Shaping a minibinder against ApaG

Our starting design is a 71-residue helical minibinder that rests its first and third helices on the strands and an adjoining loop of its target, the Co2+/Mg2+ efflux protein ApaG from Flavobacteriales.

Target: MVTRITSGIKISVETQYKGRFVSSDGPLWVFHYHVTITNQGDRAVKLLRRQWNIWDSGAAPTEVEGDGVIGLQPEMSPGESHSYQSGCHLRSGIGYMRGAYRMRDLVTGNFFEVAIPLFQLIAPQRMN

Starting design: ESKGDKLFDAASFANKLIYQKKGLKTQKEALEKAKKIFEKLAKEDPDFKKKNLKIYKIFVENAEEEIKKQQ

Predicted complex (target, then binder):
Amino acid sequence: MVTRITSGIKISVETQYKGRFVSSDGPLWVFHYHVTITNQGDRAVKLLRRQWNIWDSGAAPTEVEGDGVIGLQPEMSPGESHSYQSGCHLRSGIGYMRGAYRMRDLVTGNFFEVAIPLFQLIAPQRMN
Amino acid sequence: ESKGDKLFDAASFANKLIYQKKGLKTQKEALEKAKKIFEKLAKEDPDFKKKNLKIYKIFVENAEEEIKKQQ
């Protein structure tokens, strides 16, 4: 589990290896990541957009960007948390992810970014 | 910016050039830069080395193999 706090917003990420699958384009390594977002600040915030950078040891890096997370733009009052899970497919069984959320302070109306900490994606066969 | 982020940046730039076939000289230069960054950080920080050595070795192996295929 990796954790980072930006502007009072805590991001925690856990990963789970789901398996290696054969596709028409070769093997794919499937991972799930579980993200917990906790508002440790004193003002309500809203998650607006996500951005991910994905590094795969056997491919060009990719970027994923879009509105919300899993179809939601959660609002979090002070002390509240929001959790979700999503998936990532790698071509090599080893990589990294990191990213950011674009947030809005619901009291001031200002936008700010919250870092998603860098984490490793390693299939068990490659950990040794 | 963390040590992990520094390696991520260098490895991403190298893989972008390598897998988008942006010219062999430029690919080799980016790979050598990423190697130097890892070597410096690993010398300074044994915990960084322990966490990242496996990924680094596979990164270099895959990068060198791909460059060879393009020659």

From helix 1, Phe8 lies against the target's Trp55, Tyr96 and Leu118, while Asp5 and Asp9 form salt bridges with its Arg98. The binder's Asn15 and Tyr19 meet the target loop running from Ser57 to Pro61. From helix 3, Ile55 settles among the target's Trp55, Ile94, Tyr96 and Ile122. Every structure and binding outcome we discuss is computed, not measured.

1. We begin with Y19Q and K51L, a pair predicted to weaken binding greatly. The binder's Tyr19 had covered the target's Gly58, Ala59 and Ala60, and its Lys51 had a backbone hydrogen bond with the target's Gln120. The mutant cannot be placed with confidence, and we cannot apportion the blame.

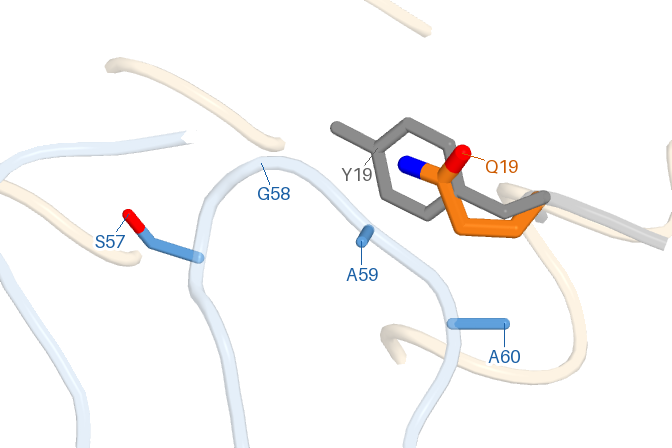
Y19Q beside target Ser57 to Ala60, with the old side chain gray, the new one orange and the target's residues blue. Here and below, any dashes link polar atoms that lie close in one sampled model; some don't hold up in repeat predictions, and the text doesn't count them.

2. N15H comes out behind in the prediction. Asparagine hydrogen-bonds to the target backbone at Asp56, Ser57 and Ala59. Histidine keeps only the Asp56 bond and leans on Trp55 and Ser57, while the binder's Ala11 loses its backbone bond with Trp55. The ring probably fits less well than a small amide.

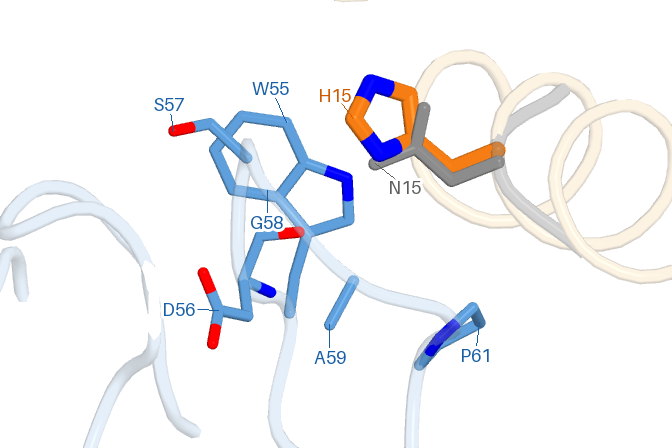
N15H near target Trp55, Asp56, Ser57 and Ala59.

3. N15F is expected to be a weaker binder than the starting design. Phenylalanine also touches the target's Trp55 and Ser57, but its side chain cannot hydrogen-bond to the loop. The binder's Tyr19 and Asn62 pick up bonds to that backbone, apparently too little to compensate.

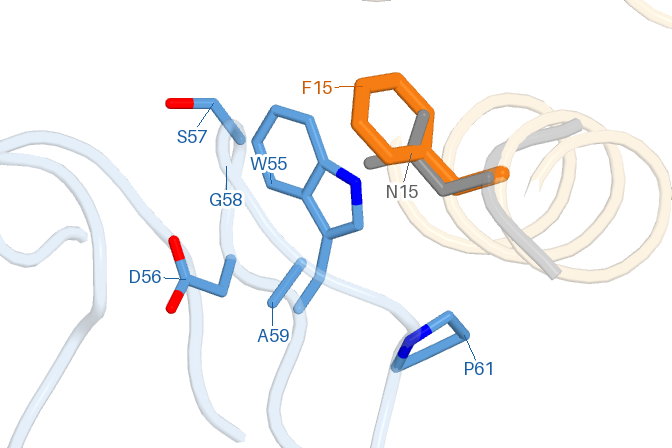
N15F near target Trp55, Asp56, Ser57 and Ala59.

4. K54L is predicted to strengthen binding greatly, and becomes the current lead. Lysine, on helix 3, only grazed the target's Arg126, Met127 and Asn128; leucine packs against Met127. A nonpolar side chain likely suits methionine better, and removing a positive charge near Arg126 may help too.

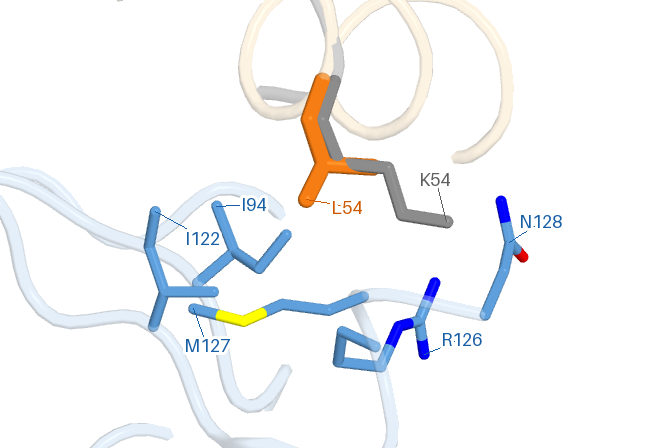
K54L with target Ile94, Ile122, Arg126, Met127 and Asn128.

5. Y19K with K51N falls far behind the current lead in the prediction. In that lead, Tyr19 both covers the target loop and hydrogen-bonds to its Ser57 backbone, while Lys51 contacts the target's Gln120. The mutant yields no reliable placement, so its contacts offer no explanation.

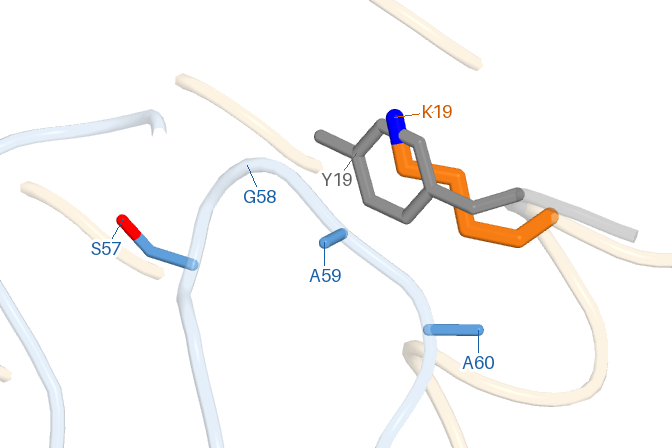
Y19K beside target Ser57 to Ala60.

6. N15Q with K16A is expected to be a much weaker binder. Glutamine keeps the bonds to the target loop and adds one to Trp55, and alanine still touches the target's Pro61, as lysine did. However, the binder's Ala11 and Tyr19 lose their hydrogen bonds. The longer amide may displace its neighbours, though K16A could also contribute.

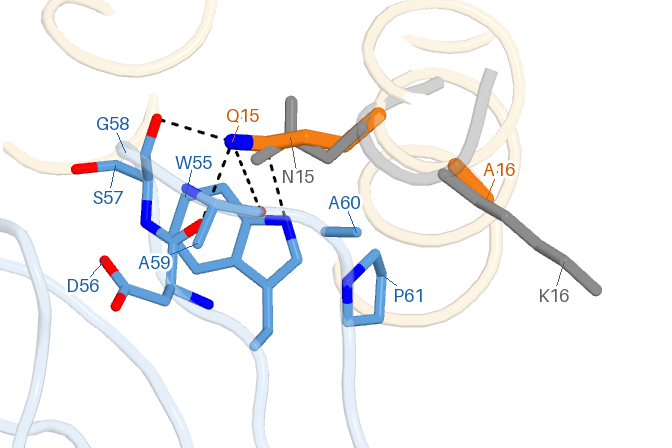
N15Q and K16A along target Trp55 to Pro61.

7. G4E is predicted to weaken binding. Glycine and glutamate alike only brush the target's Leu118, so the contacts do not explain the loss.

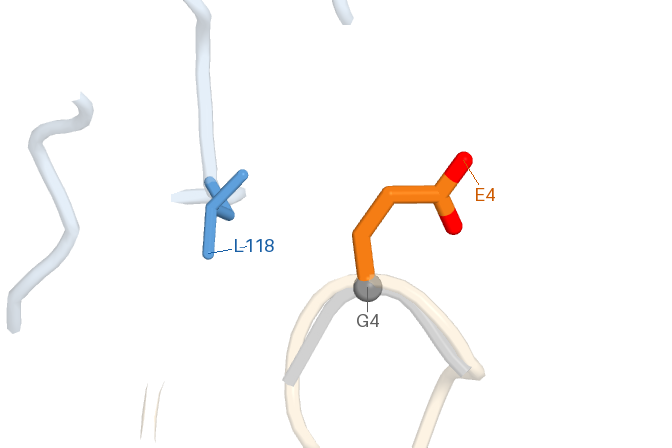
G4E near target Leu118.

8. With Y19L we have a much weaker binder in the prediction. Tyrosine's contacts with the target's Ser57 to Ala60 give way to a complex too uncertain to interpret. As this is a lone mutation, we can infer that hydrophobicity is not enough at position 19.

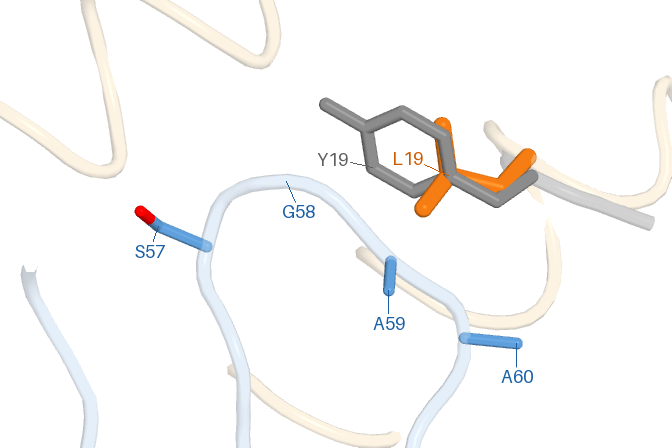
Y19L beside target Ser57 to Ala60.

9. Together, N15Q and F59W are predicted to weaken binding sharply. Glutamine retains the loop bonds and reaches the target's Pro61, while the new tryptophan keeps phenylalanine's contact with target Trp55 and adds Ser57. The binder's Tyr19 again loses its bond to Ser57. Crowding at the loop is plausible, but neither mutation is isolated.

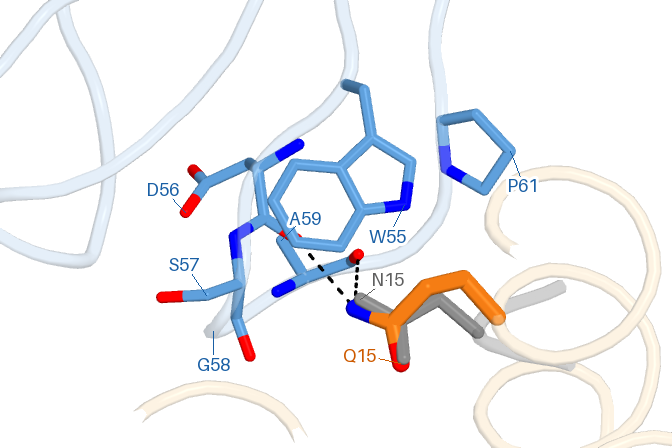
N15Q near target Trp55, Asp56, Ser57, Ala59 and Pro61.

10. Y19S comes out far behind in the prediction. Of the target residues tyrosine reached, serine touches only Ala60, and the binder's Asn15 loses its bonds to target Ser57 and Ala59. The large ring seems to help hold its neighbour against the loop.

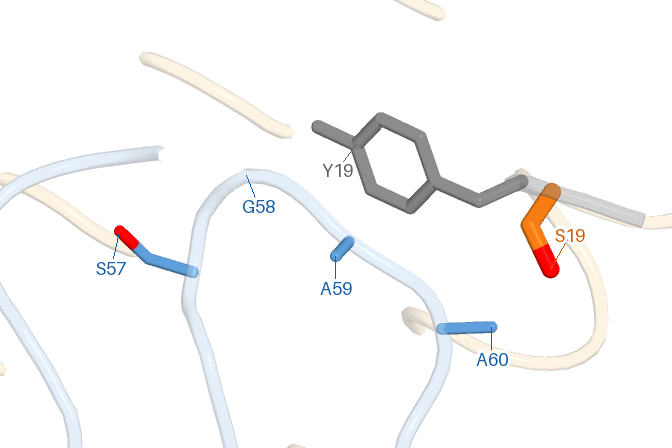
Y19S beside target Ser57 to Ala60.

11. For D5N with Y19N, we expect a much weaker binder. The salt bridge from position 5 to the target's Arg98 becomes a hydrogen bond, and Asn19 reaches only the target's Ala60. The loss of loop coverage echoes Y19S, so we cannot tell what the lost charge costs.

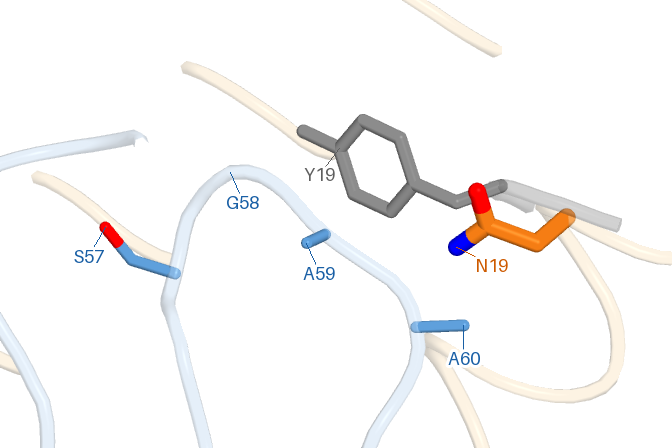
Y19N beside target Ser57 to Ala60.

12. N52V and I55M are predicted to weaken binding greatly. Valine cannot make asparagine's hydrogen bonds to the target's Tyr96 and Gln120. Methionine keeps isoleucine's contacts with target Trp55, Ile94 and Tyr96 but leaves Gln120 and Ile122, and the binder's Lys51 also loses its Gln120 bond. Together they appear to loosen helix 3.

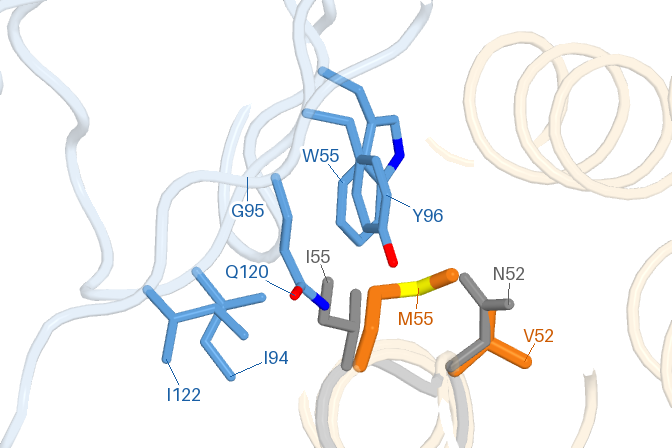
I55M and N52V with target Trp55, Ile94, Tyr96, Gln120 and Ile122.

13. E1W lands far behind in the prediction. The terminal glutamate had no lasting contact, whereas tryptophan lies against the target's Arg98. Perhaps it disturbs that arginine's salt bridges, but the contacts show no such loss and leave the result unexplained.

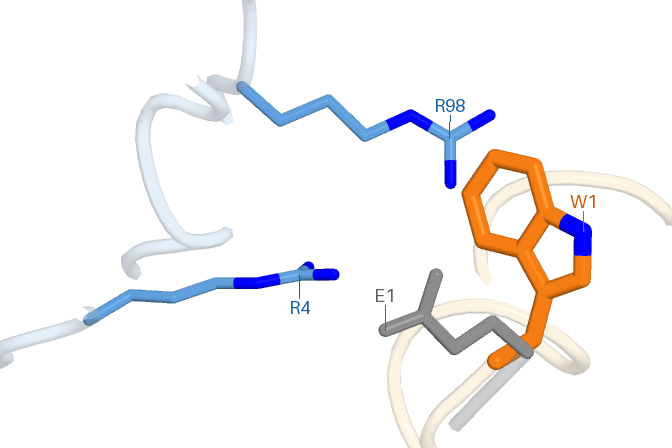
E1W near target Arg4 and Arg98.

14. Y19H with N62S is expected to be a far weaker binder. Histidine still covers the target's Gly58 to Ala60 but lacks tyrosine's bond to Ser57, and the shorter Ser62 loses asparagine's bond to that same target residue. Either the smaller, more polar ring or the looser hold on Ser57 could be responsible.

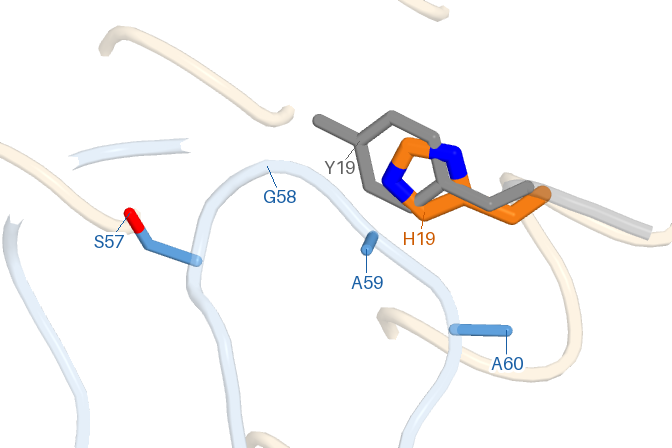
Y19H beside target Ser57 to Ala60.

15. A11I with I58T comes out ahead in the prediction and, added to K54L, becomes the current lead. Ile11 keeps alanine's backbone bond and packing with the target's Trp55 and extends to Tyr96. Thr58 stays on the target's Ile94 but leaves Arg126, and the binder's Leu54 gains contact with target Ile122. Fuller nonpolar packing may explain the gain, though credit belongs to the pair.

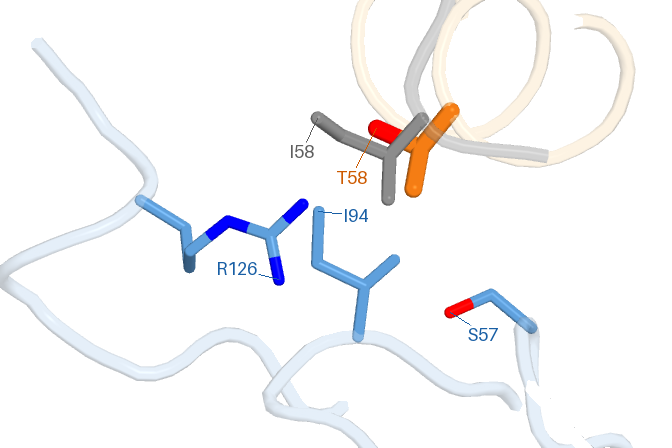
I58T with target Ser57, Ile94 and Arg126.

16. F8M with Y19F leaves predicted binding about the same, so the current lead stays. Methionine keeps the contacts of Phe8 and adds the target's Ile54. Phe19 covers the target's Gly58 to Ala60 without the Ser57 bond. Unless the mutations offset each other, tyrosine's six-membered ring matters more than its hydroxyl.

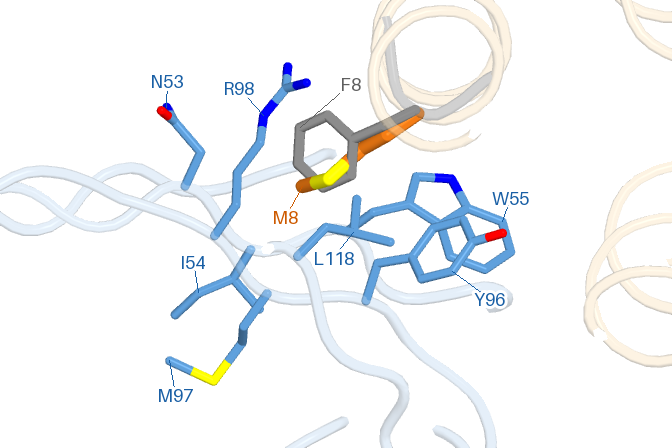
F8M with target Asn53, Ile54, Trp55, Tyr96, Arg98 and Leu118.

17. G4E with S12V is predicted to weaken binding severely. Glu4 merely skims the target's Leu118 and Gln120, and valine touches its Pro61 as serine did. Yet the binder's Phe8 loses contact with target Trp55, and its Ile11 loses both the Trp55 bond and the Tyr96 contact. Helix 1 may have shifted, although G4E was already unfavorable alone.

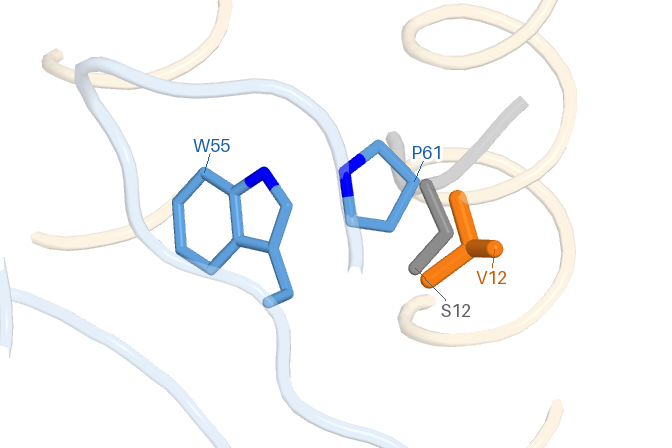
S12V near target Trp55 and Pro61.

18. K51N makes little difference to predicted binding, and the current lead stands. Asparagine keeps lysine's backbone hydrogen bond with the target's Gln120, which likely depends little on the side chain. This points to Y19K as the main cost in mutant 5.

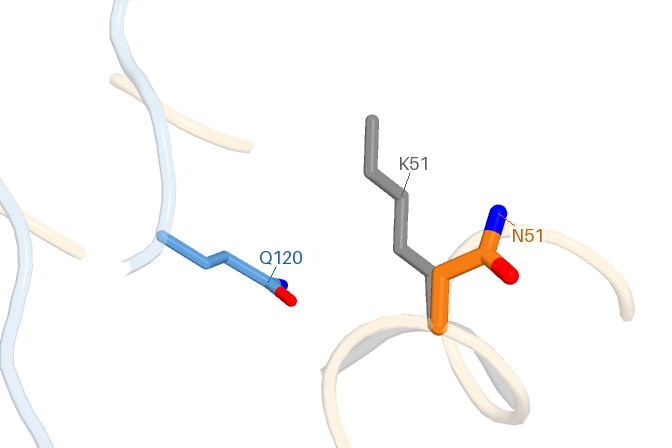
K51N beside target Gln120.

The best design overall is mutant 15, carrying A11I, K54L and I58T. It has a confidently modelled interface and is expected to be a far stronger binder than the start.

Final design: ESKGDKLFDAISFANKLIYQKKGLKTQKEALEKAKKIFEKLAKEDPDFKKKNLLIYKTFVENAEEEIKKQQ

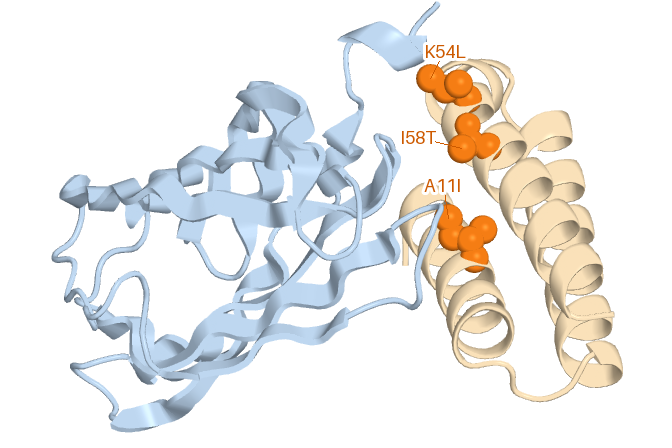
The final complex, with the target pale blue, the binder pale orange and the side chains that differ from the start as orange spheres.

So what does ApaG want? The predictions favor nonpolar packing across its Trp55, Tyr96, Ile94 and Ile122. The binder supplies this with Phe8 (or perhaps methionine), Ile11, Leu54, Ile55 and Phe59, flanked by Thr58. Leucine at 54 is the clearest single gain, though in the final model it meets the target's Ile94 and Ile122 instead of Met127.

At the target's Ser57 to Pro61 loop, they favor a short amide at binder position 15 to hydrogen-bond to the backbone, and tyrosine or perhaps phenylalanine at 19 to lie across it. The best design also keeps Asp5 and Asp9 opposite target Arg98, Asn52 bonded to target Tyr96 and Gln120, and Asn62 bonded to target Ser57, though none was tested alone. Position 51 accepts lysine or asparagine.

The predictions argue against larger side chains at binder position 15, small or non-aromatic ones at 19, glutamate at 4 and tryptophan at 1. As that tryptophan shows, an extra contact does not by itself improve predicted binding.